# Reading a nanobody interface on a PC4-like domain, one edit at a time

The surface this nanobody covers is a patch of beta strands and neighbouring loops, where several arginines lie among small side chains and a glutamate-bearing stretch of loop. It belongs to a transcriptional coactivator p15 (PC4) C-terminal domain-containing protein from Pteriomorphia. Nothing here has been made or assayed, so structures and binding effects alike are predictions.

Target sequence: MENARCNIELNNNRFVQAKEWKDQIRIDVREWELKDGKLIPTRKGISLSLNRWKLLTNSFDKLDQALAEQKDHSSHLGENVYSSVQARANCVNIRQYWLPPNETEVVPTRKGITLRPGEYAKLKDVV

Starting nanobody, 116 residues: QVQLVESGGGLVQPRGSLRLSCAASGFTVGYRDMSWYRQAPGKEREMVSTIIAYEDIINYSDSVKGRFTISRDNAKNTVYLHMNSLKPEDTAVYYCNAFGLRNLPWGQGTQVTVSS

Backbone model:
Amino acid sequence: MENARCNIELNNNRFVQAKEWKDQIRIDVREWELKDGKLIPTRKGISLSLNRWKLLTNSFDKLDQALAEQKDHSSHLGENVYSSVQARANCVNIRQYWLPPNETEVVPTRKGITLRPGEYAKLKDVV
Amino acid sequence: QVQLVESGGGLVQPRGSLRLSCAASGFTVGYRDMSWYRQAPGKEREMVSTIIAYEDIINYSDSVKGRFTISRDNAKNTVYLHMNSLKPEDTAVYYCNAFGLRNLPWGQGTQVTVSS
Repeated sequence: MENARCNIELNNNRFVQAKEWKDQIRIDVREWELKDGKLIPTRKGISLSLNRWKLLTNSFDKLDQALAEQKDHSSHLGENVYSSVQARANCVNIRQYWLPPNETEVVPTRKGITLRPGEYAKLKDVV
Repeated sequence: QVQLVESGGGLVQPRGSLRLSCAASGFTVGYRDMSWYRQAPGKEREMVSTIIAYEDIINYSDSVKGRFTISRDNAKNTVYLHMNSLKPEDTAVYYCNAFGLRNLPWGQGTQVTVSS
């Protein structure tokens, strides 16, 4: 957690951290696990440029509406990253997608995090 | 050719249990959100449960919550529905489906009949 300007817990060992790297701000949304008394980051997460973070926060009103209406929604955050509501599981997903060689349609990658409504509410409070 | 094959249904007494299987071919289950649906005679197909790709986030309809469990085995490219405490109201043809695929036909389903 070194160099974190902001470190906000979202429940379930999930955190939002603002970090500086090479004179640029990155916003990391990630699940951590407690191992031997120390929090260790997991691969469940995504690091956003400040521009992508702004696009995410701009999508909050649409994500809120989609959750309330139980409708799917997707907002492009650039570089194949999307924020979405998956009404089928009442959750908010922030995730990178890609097209594997053996697939005809884009699929999600491991680079992302899916937030329950309570976690998403806390993410919005970070703004 | 993408395909889903459901199996494991049968006739069961009330409060009995069954495990349904949904075997996928032509695509990878682990990349996708997967759902179970059911359709009783004269009714529309309804969602029963969904499991989200890469996450342990699962949704159940209110009518099955606490009684049914969805799971997946990526090595076998298969999704399961463990059904406990079965009721006559659970009688239906059960189908699985995957999200994010164009042109994935419904399988034939598997019949679950709970005697009244």

Numbering runs sequentially along each chain and follows no antibody scheme. Each round edits the running best and is compared with it.

## The Arg88 loop and its surroundings

Round 1 is F99W in CDR3, where the binder's Phe99 rests against the target's Arg88. The variant is predicted to bind more tightly and becomes the running best. Trp99 keeps that contact, and the binder's framework residue Met47 now meets Arg88 too. The larger indole probably offers the flat, positively charged guanidinium group a better surface to lie on.

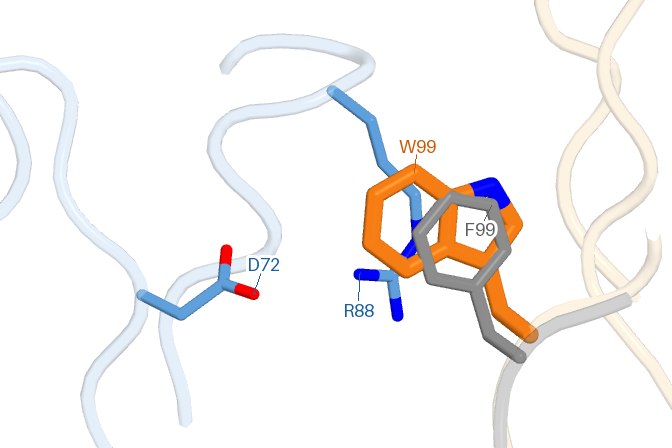
F99W beside the target's Asp72 and Arg88, with the old side chain gray, the new one orange and target residues blue. Throughout, dashed lines are the polar contacts of just the one model drawn; the text goes by what most predictions agree on, which may be fewer bonds.

Round 2 combines I52F with W99F. Ile52, in CDR2, sits on the target's Ala89 and Cys91, while Trp99 covers Arg88. Predicted binding is far weaker, and the model cannot place the nanobody reliably. This variant differs from the starting design, which does dock, only at position 52. That points to Phe52, whose ring may be too bulky for the space.

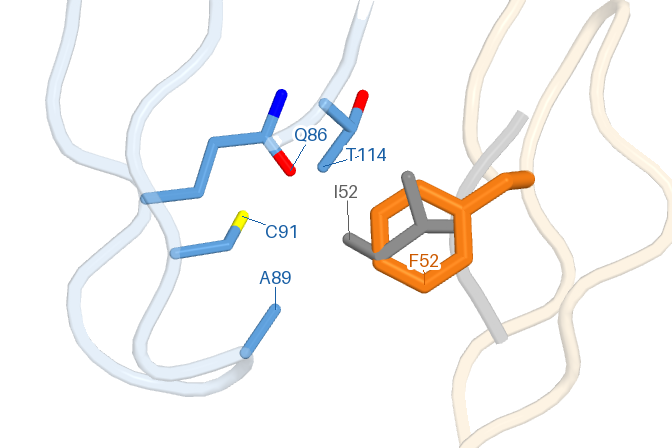
I52F with the target's Gln86, Ala89, Cys91 and Thr114.

In round 3 the edits are R32Y and T50D. Arg32 of CDR1 forms a salt bridge with the target's Glu103, and Thr50 of CDR2 leans on Arg88. The modelled interface deteriorates sharply, leaving no dependable binding geometry. An aspartate near an arginine looks attractive, but burying it could cost more than the pairing returns. The two edits cannot be separated here.

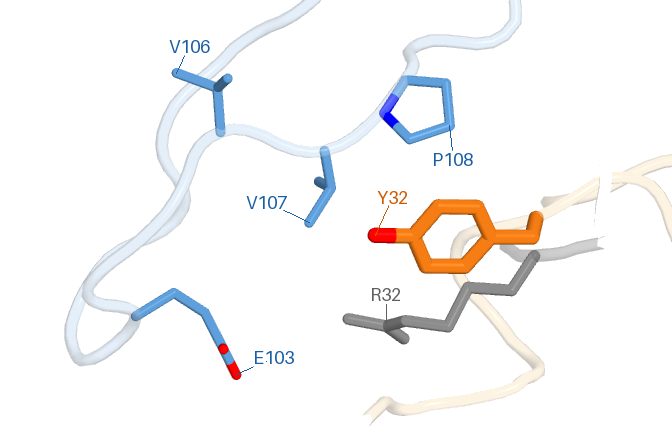
R32Y with the target's Glu103, Val106, Val107 and Pro108.

## The long target loop, from Glu105 to Arg110, and its neighbours

Round 4 pairs Y54K with W99S. Tyr54 of CDR2 lies along the target's Pro108, Thr109 and Arg110 and hydrogen bonds to the Pro108 backbone, while Trp99 lies on Arg88. The pair is predicted to destabilize the complex greatly.

Lys54 retains only Pro108 and Thr109, and Ser99 hardly reaches Arg88. The binder's Ser35 and Tyr37 gain hydrogen bonds to that arginine, but Asp33 loses its salt bridge to it and Met47 its contact. Both a stripped Arg88 site and a positive charge placed near Arg110 are plausible causes.

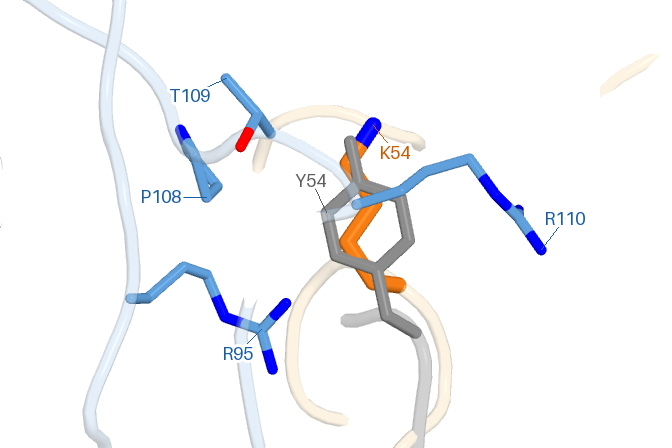
Y54K with the target's Arg95, Pro108, Thr109 and Arg110.

Round 5 changes the same tyrosine alone, with Y54L. Predicted binding is essentially unchanged, so the running best keeps Tyr54. Leucine still covers the target's Pro108 and Thr109 but gives up Arg110 and the hydrogen bond, suggesting that nonpolar contact is what matters here. The binder's Glu55 also stops sitting close to the like-charged Glu31 of the target.

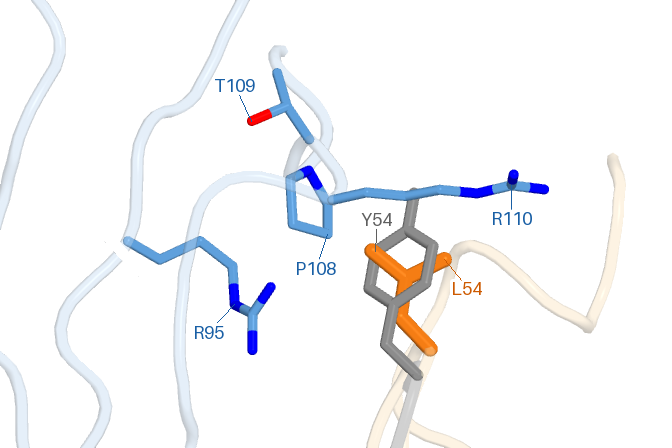
Y54L with the target's Arg95, Pro108, Thr109 and Arg110.

Round 6 tries R102Y in CDR3, where Arg102 lies against the target's Glu105 in a salt bridge. This variant is predicted to bind more weakly. Tyr102 still touches Glu105 and makes a backbone hydrogen bond to it, but the ion pair is gone, as is the one between the binder's Arg32 and the target's Glu103. This acidic stretch seems to prefer a positive partner.

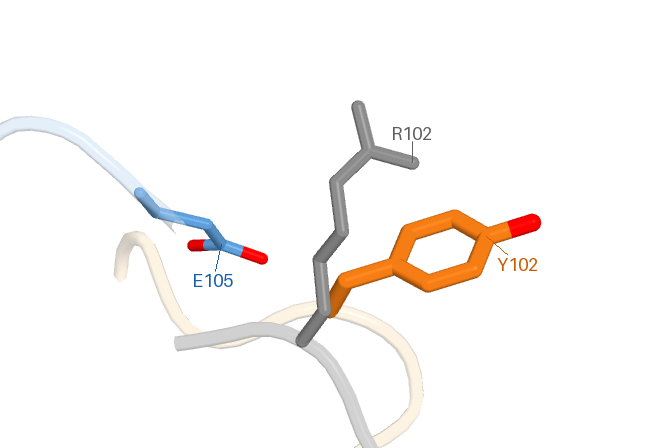
R102Y beside the target's Glu105.

Round 7 is D56T, at a CDR2 aspartate that only grazes the target's Arg116. The modelled interface holds level, and the edit is not kept. Threonine is just as peripheral, although the binder's Glu55 gains a hydrogen bond to the target's Thr114. In this arrangement, position 56 appears to contribute little.

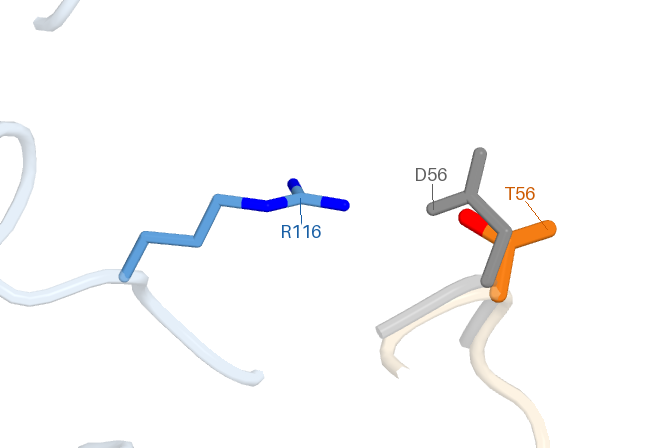
D56T beside the target's Arg116.

Round 8, Y54F, removes the hydroxyl from the tyrosine that spans the target's Pro108 to Arg110 and bonds to the Pro108 backbone. The edit is predicted to stabilize the complex, and Phe54 joins Trp99 in the running best.

The ring keeps all three loop residues and adds the target's Arg95, while its backbone hydrogen bonds to the target's Lys44. The binder's Tyr31 now bonds to Arg110 and Ile52 reaches Thr114, though two salt bridges disappear, binder Arg32 to Glu103 and binder Glu55 to Arg95. Without a hydroxyl to accommodate, the ring probably settles more snugly.

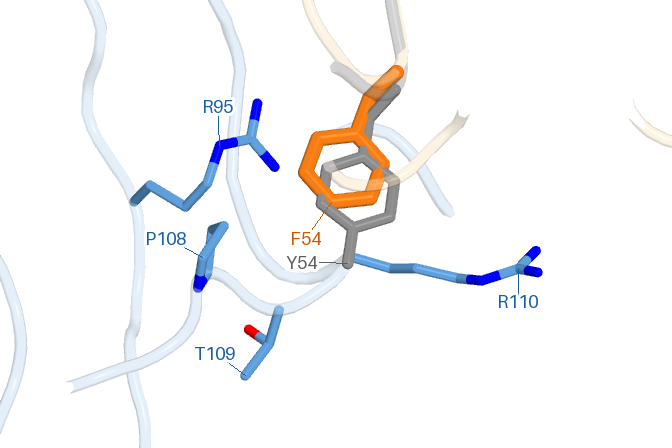
Y54F with the target's Arg95, Pro108, Thr109 and Arg110.

Round 9 applies Y31V to the CDR1 tyrosine that now touches and hydrogen bonds to the target's Arg110. There is no appreciable change in predicted binding, and Tyr31 stays. Valine merely brushes the target's Val107 and Pro108, so the bond to Arg110 seems dispensable, perhaps because water can replace it.

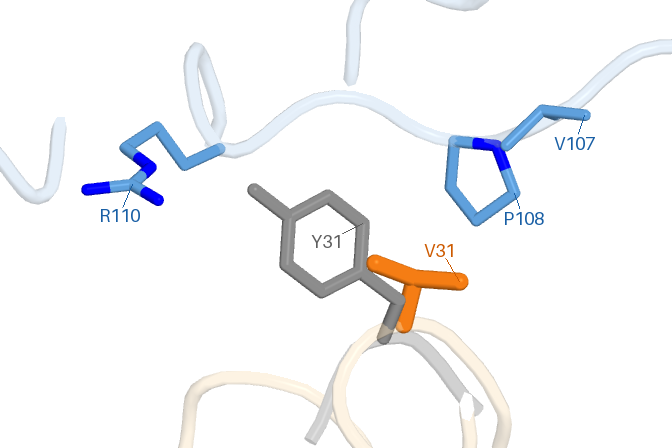
Y31V with the target's Val107, Pro108 and Arg110.

## CDR2 against Cys91 and Thr114

Round 10 is I57N. The binder's Ile57 lies across the target's Thr114 and Arg116. With asparagine there, the design is predicted to bind much more weakly. Asn57 keeps only Thr114, and the binder's Ile52 and Phe54 lose their contacts with Thr114 and Arg95, respectively. The two salt bridges lost in round 8 return without rescuing it. A polar amide is probably a poor substitute in this nonpolar cluster.

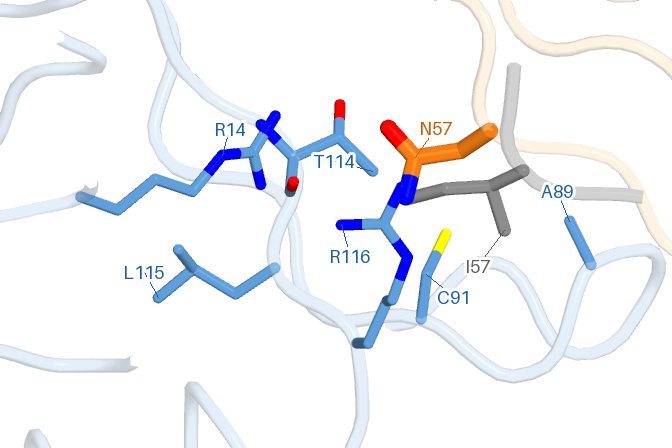
I57N with the target's Arg14, Ala89, Cys91, Thr114, Leu115 and Arg116.

Round 11, I57V, shortens that same isoleucine on Thr114 and Arg116 by one carbon. The modelled interface deteriorates, though less than with asparagine. Val57 touches the target's Cys91 and Thr114 but misses Arg116, and the binder's Phe54 again comes off Arg95. Taken together, the two rounds suggest that position 57 needs both hydrophobicity and reach.

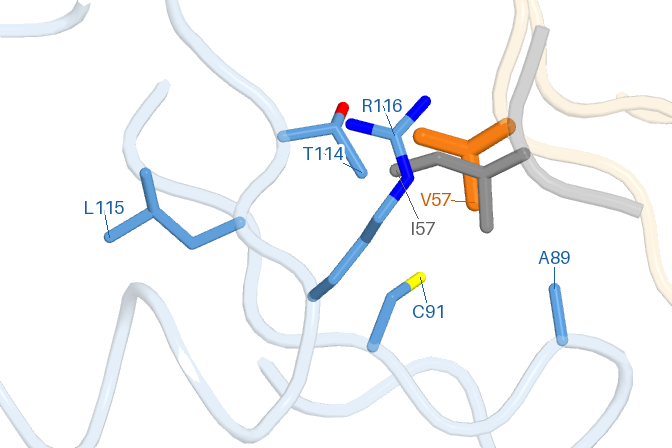
I57V with the target's Ala89, Cys91, Thr114, Leu115 and Arg116.

Round 12 brings T50D and I52F together. Thr50 contacts the target's Arg88, and Ile52 now spans Ala89, Cys91 and Thr114. Predicted binding is far weaker, with no trustworthy docked structure. Each edit has already appeared in a variant that behaves this way. Crowding by Phe52 could be enough, so the effect of Asp50 alone remains unknown.

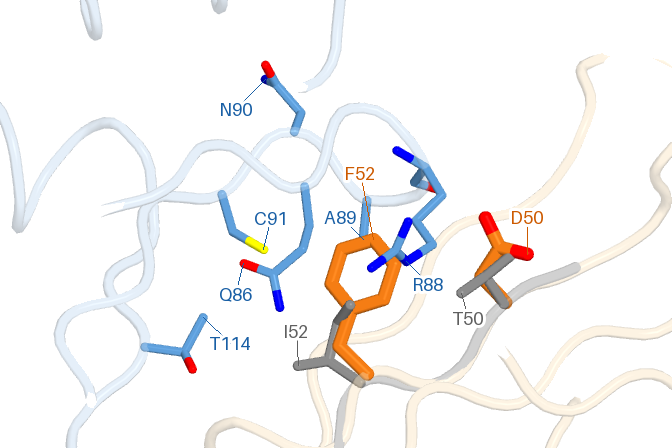
I52F and T50D laid onto the earlier design's pose, with the target's Gln86, Arg88, Ala89, Asn90, Cys91 and Thr114.

## CDR3 at Glu105

Round 13 makes G100A and R102H. The binder's Gly100 has only a glancing contact with the target's Glu105, while Arg102 forms the salt bridge to it. These edits are predicted to destabilize the complex.

The nanobody shifts, with Ala100 just reaching the target's Pro108 and His102 hydrogen bonding to Glu105. CDR1 gains contacts with the target's Pro100 and Glu103, but its Asp33 loses the salt bridge to Arg88. A mostly neutral histidine would fit the lesson of round 6, although the added methyl at position 100 could also be responsible.

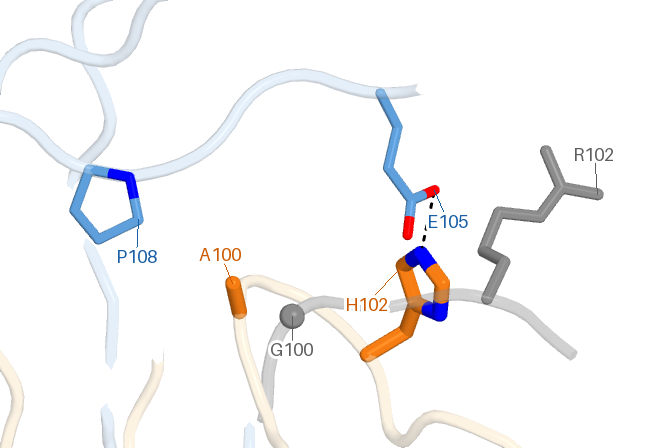
R102H and G100A with the target's Glu105 and Pro108, the old binder laid onto the new pose.

## Around Ala89 and Arg88

Round 14 tests I52T on the isoleucine covering the target's Ala89, Cys91 and Thr114. Weaker binding is predicted. Thr52 makes only faint contact with Ala89 and Cys91, and the binder's Glu55 swaps its salt bridge from the target's Arg14 to Arg95. Threonine keeps the branched shape but is smaller and more polar, so it probably underfills the site.

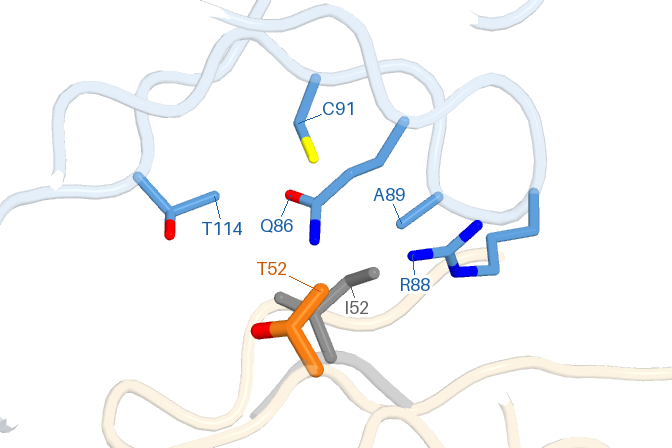
I52T with the target's Gln86, Arg88, Ala89, Cys91 and Thr114.

Round 15 is N59H. Asn59 of CDR2 hydrogen bonds to the backbone of the target's Arg88 and touches Ala89. The complex is predicted to be about as stable as before, so the running best is unchanged. His59 keeps Ala89 without the hydrogen bond, which suggests that bond adds little.

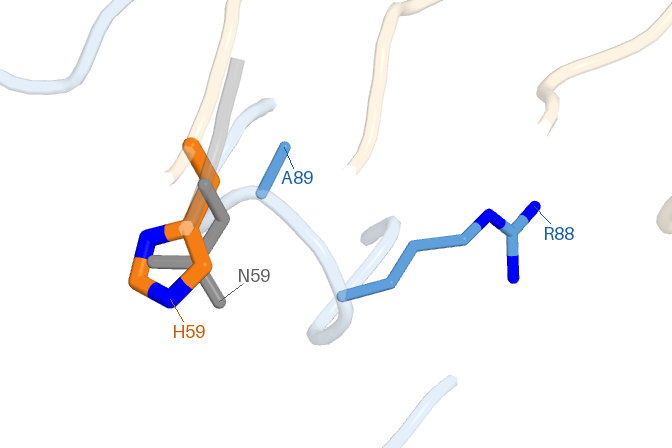
N59H beside the target's Arg88 and Ala89.

Round 16 combines D33S and I52L. Asp33 of CDR1 hydrogen bonds to the target's Gln86 and forms a salt bridge with Arg88, while Ile52 covers Ala89, Cys91 and Thr114. The modelled interface deteriorates severely.

Ser33 finds no lasting partner, Leu52 loses Cys91, and the binder's Thr50 and Asn59 both lose their hold on Arg88. Removing that arginine's counter-charge is a likely cause, but leucine's different branching may contribute.

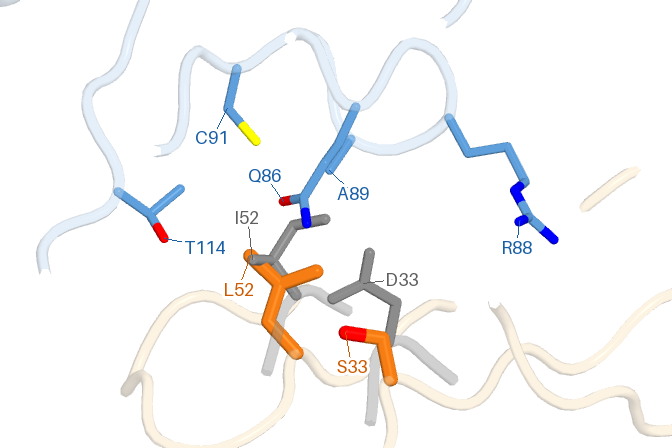
I52L and D33S with the target's Gln86, Arg88, Ala89, Cys91 and Thr114.

## The CDR2 tip near Arg14

Round 17 pairs F54L with E55S. Phe54 touches the target's Arg95 and Pro108 to Arg110, with a backbone bond to Lys44. Glu55 forms salt bridges with the target's Arg14 and Lys44 and bonds to the Thr114 backbone, but lies close to Glu31. The variant is predicted to bind more tightly and becomes the running best.

Leu54 keeps the ring's four packing partners, Ser55 scarcely touches Thr114, and the binder's Asp56 takes over the salt bridge to Arg14. This design differs from the round 5 variant only by E55S, which ties the gain to that edit. Easing the repulsion with Glu31 cannot be the whole reason, since round 5 also loses that close approach. Serine may instead let the loop settle with Asp56 serving the arginines.

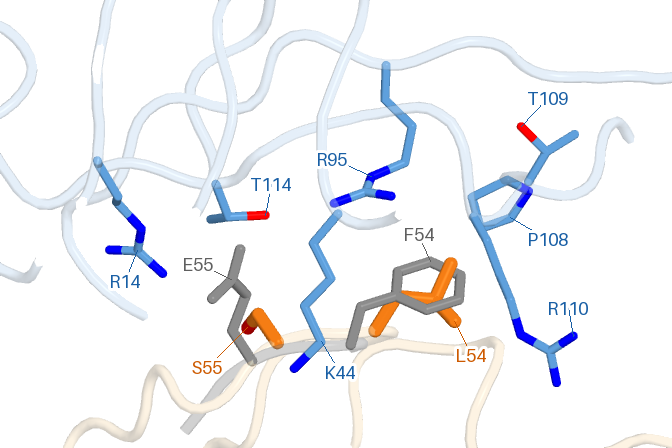
F54L and E55S with the target's Arg14, Lys44, Arg95, Pro108, Thr109, Arg110 and Thr114.

## What this surface asks of a binder

The best design overall is the one from round 17, carrying F99W, Y54L and E55S relative to the start. It is predicted to bind far more tightly than the starting nanobody, and its interface is modelled with confidence.

Its sequence: QVQLVESGGGLVQPRGSLRLSCAASGFTVGYRDMSWYRQAPGKEREMVSTIIALSDIINYSDSVKGRFTISRDNAKNTVYLHMNSLKPEDTAVYYCNAWGLRNLPWGQGTQVTVSS

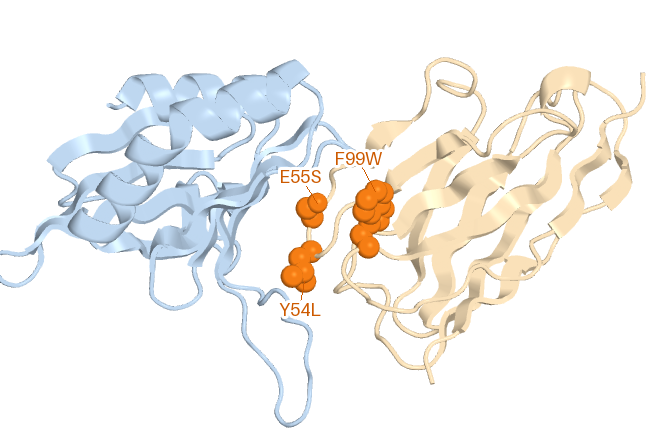
The whole final complex, with the target pale blue, the binder pale orange and side chains that differ from the start as orange spheres.

The predictions favor enclosing the target's Arg88 with a large aromatic at binder position 99 and an aspartate at 33, supported by Met47 and Thr50. They favor isoleucine at both 52 and 57, covering the target's Ala89, Cys91 and Thr114 to Arg116. Position 54 does well with a nonpolar side chain against Arg95 and Pro108 to Arg110. A serine at 55 suits the neighbouring Asp56, which then pairs with the target's Arg14 and Arg116, and Arg102 supplies the positive charge for Glu105.

Binder positions 31 and 59 look more forgiving. The changes to avoid are an aromatic ring at 52, smaller or polar residues at 52 or 57, and loss of the charge at 102. Asp50, Lys54, Ser33 and Ser99 are suspect, though each appears only alongside another edit. Extra salt bridges are a poor guide on this surface, since several variants gain them while losing nonpolar contact and are predicted to bind more weakly.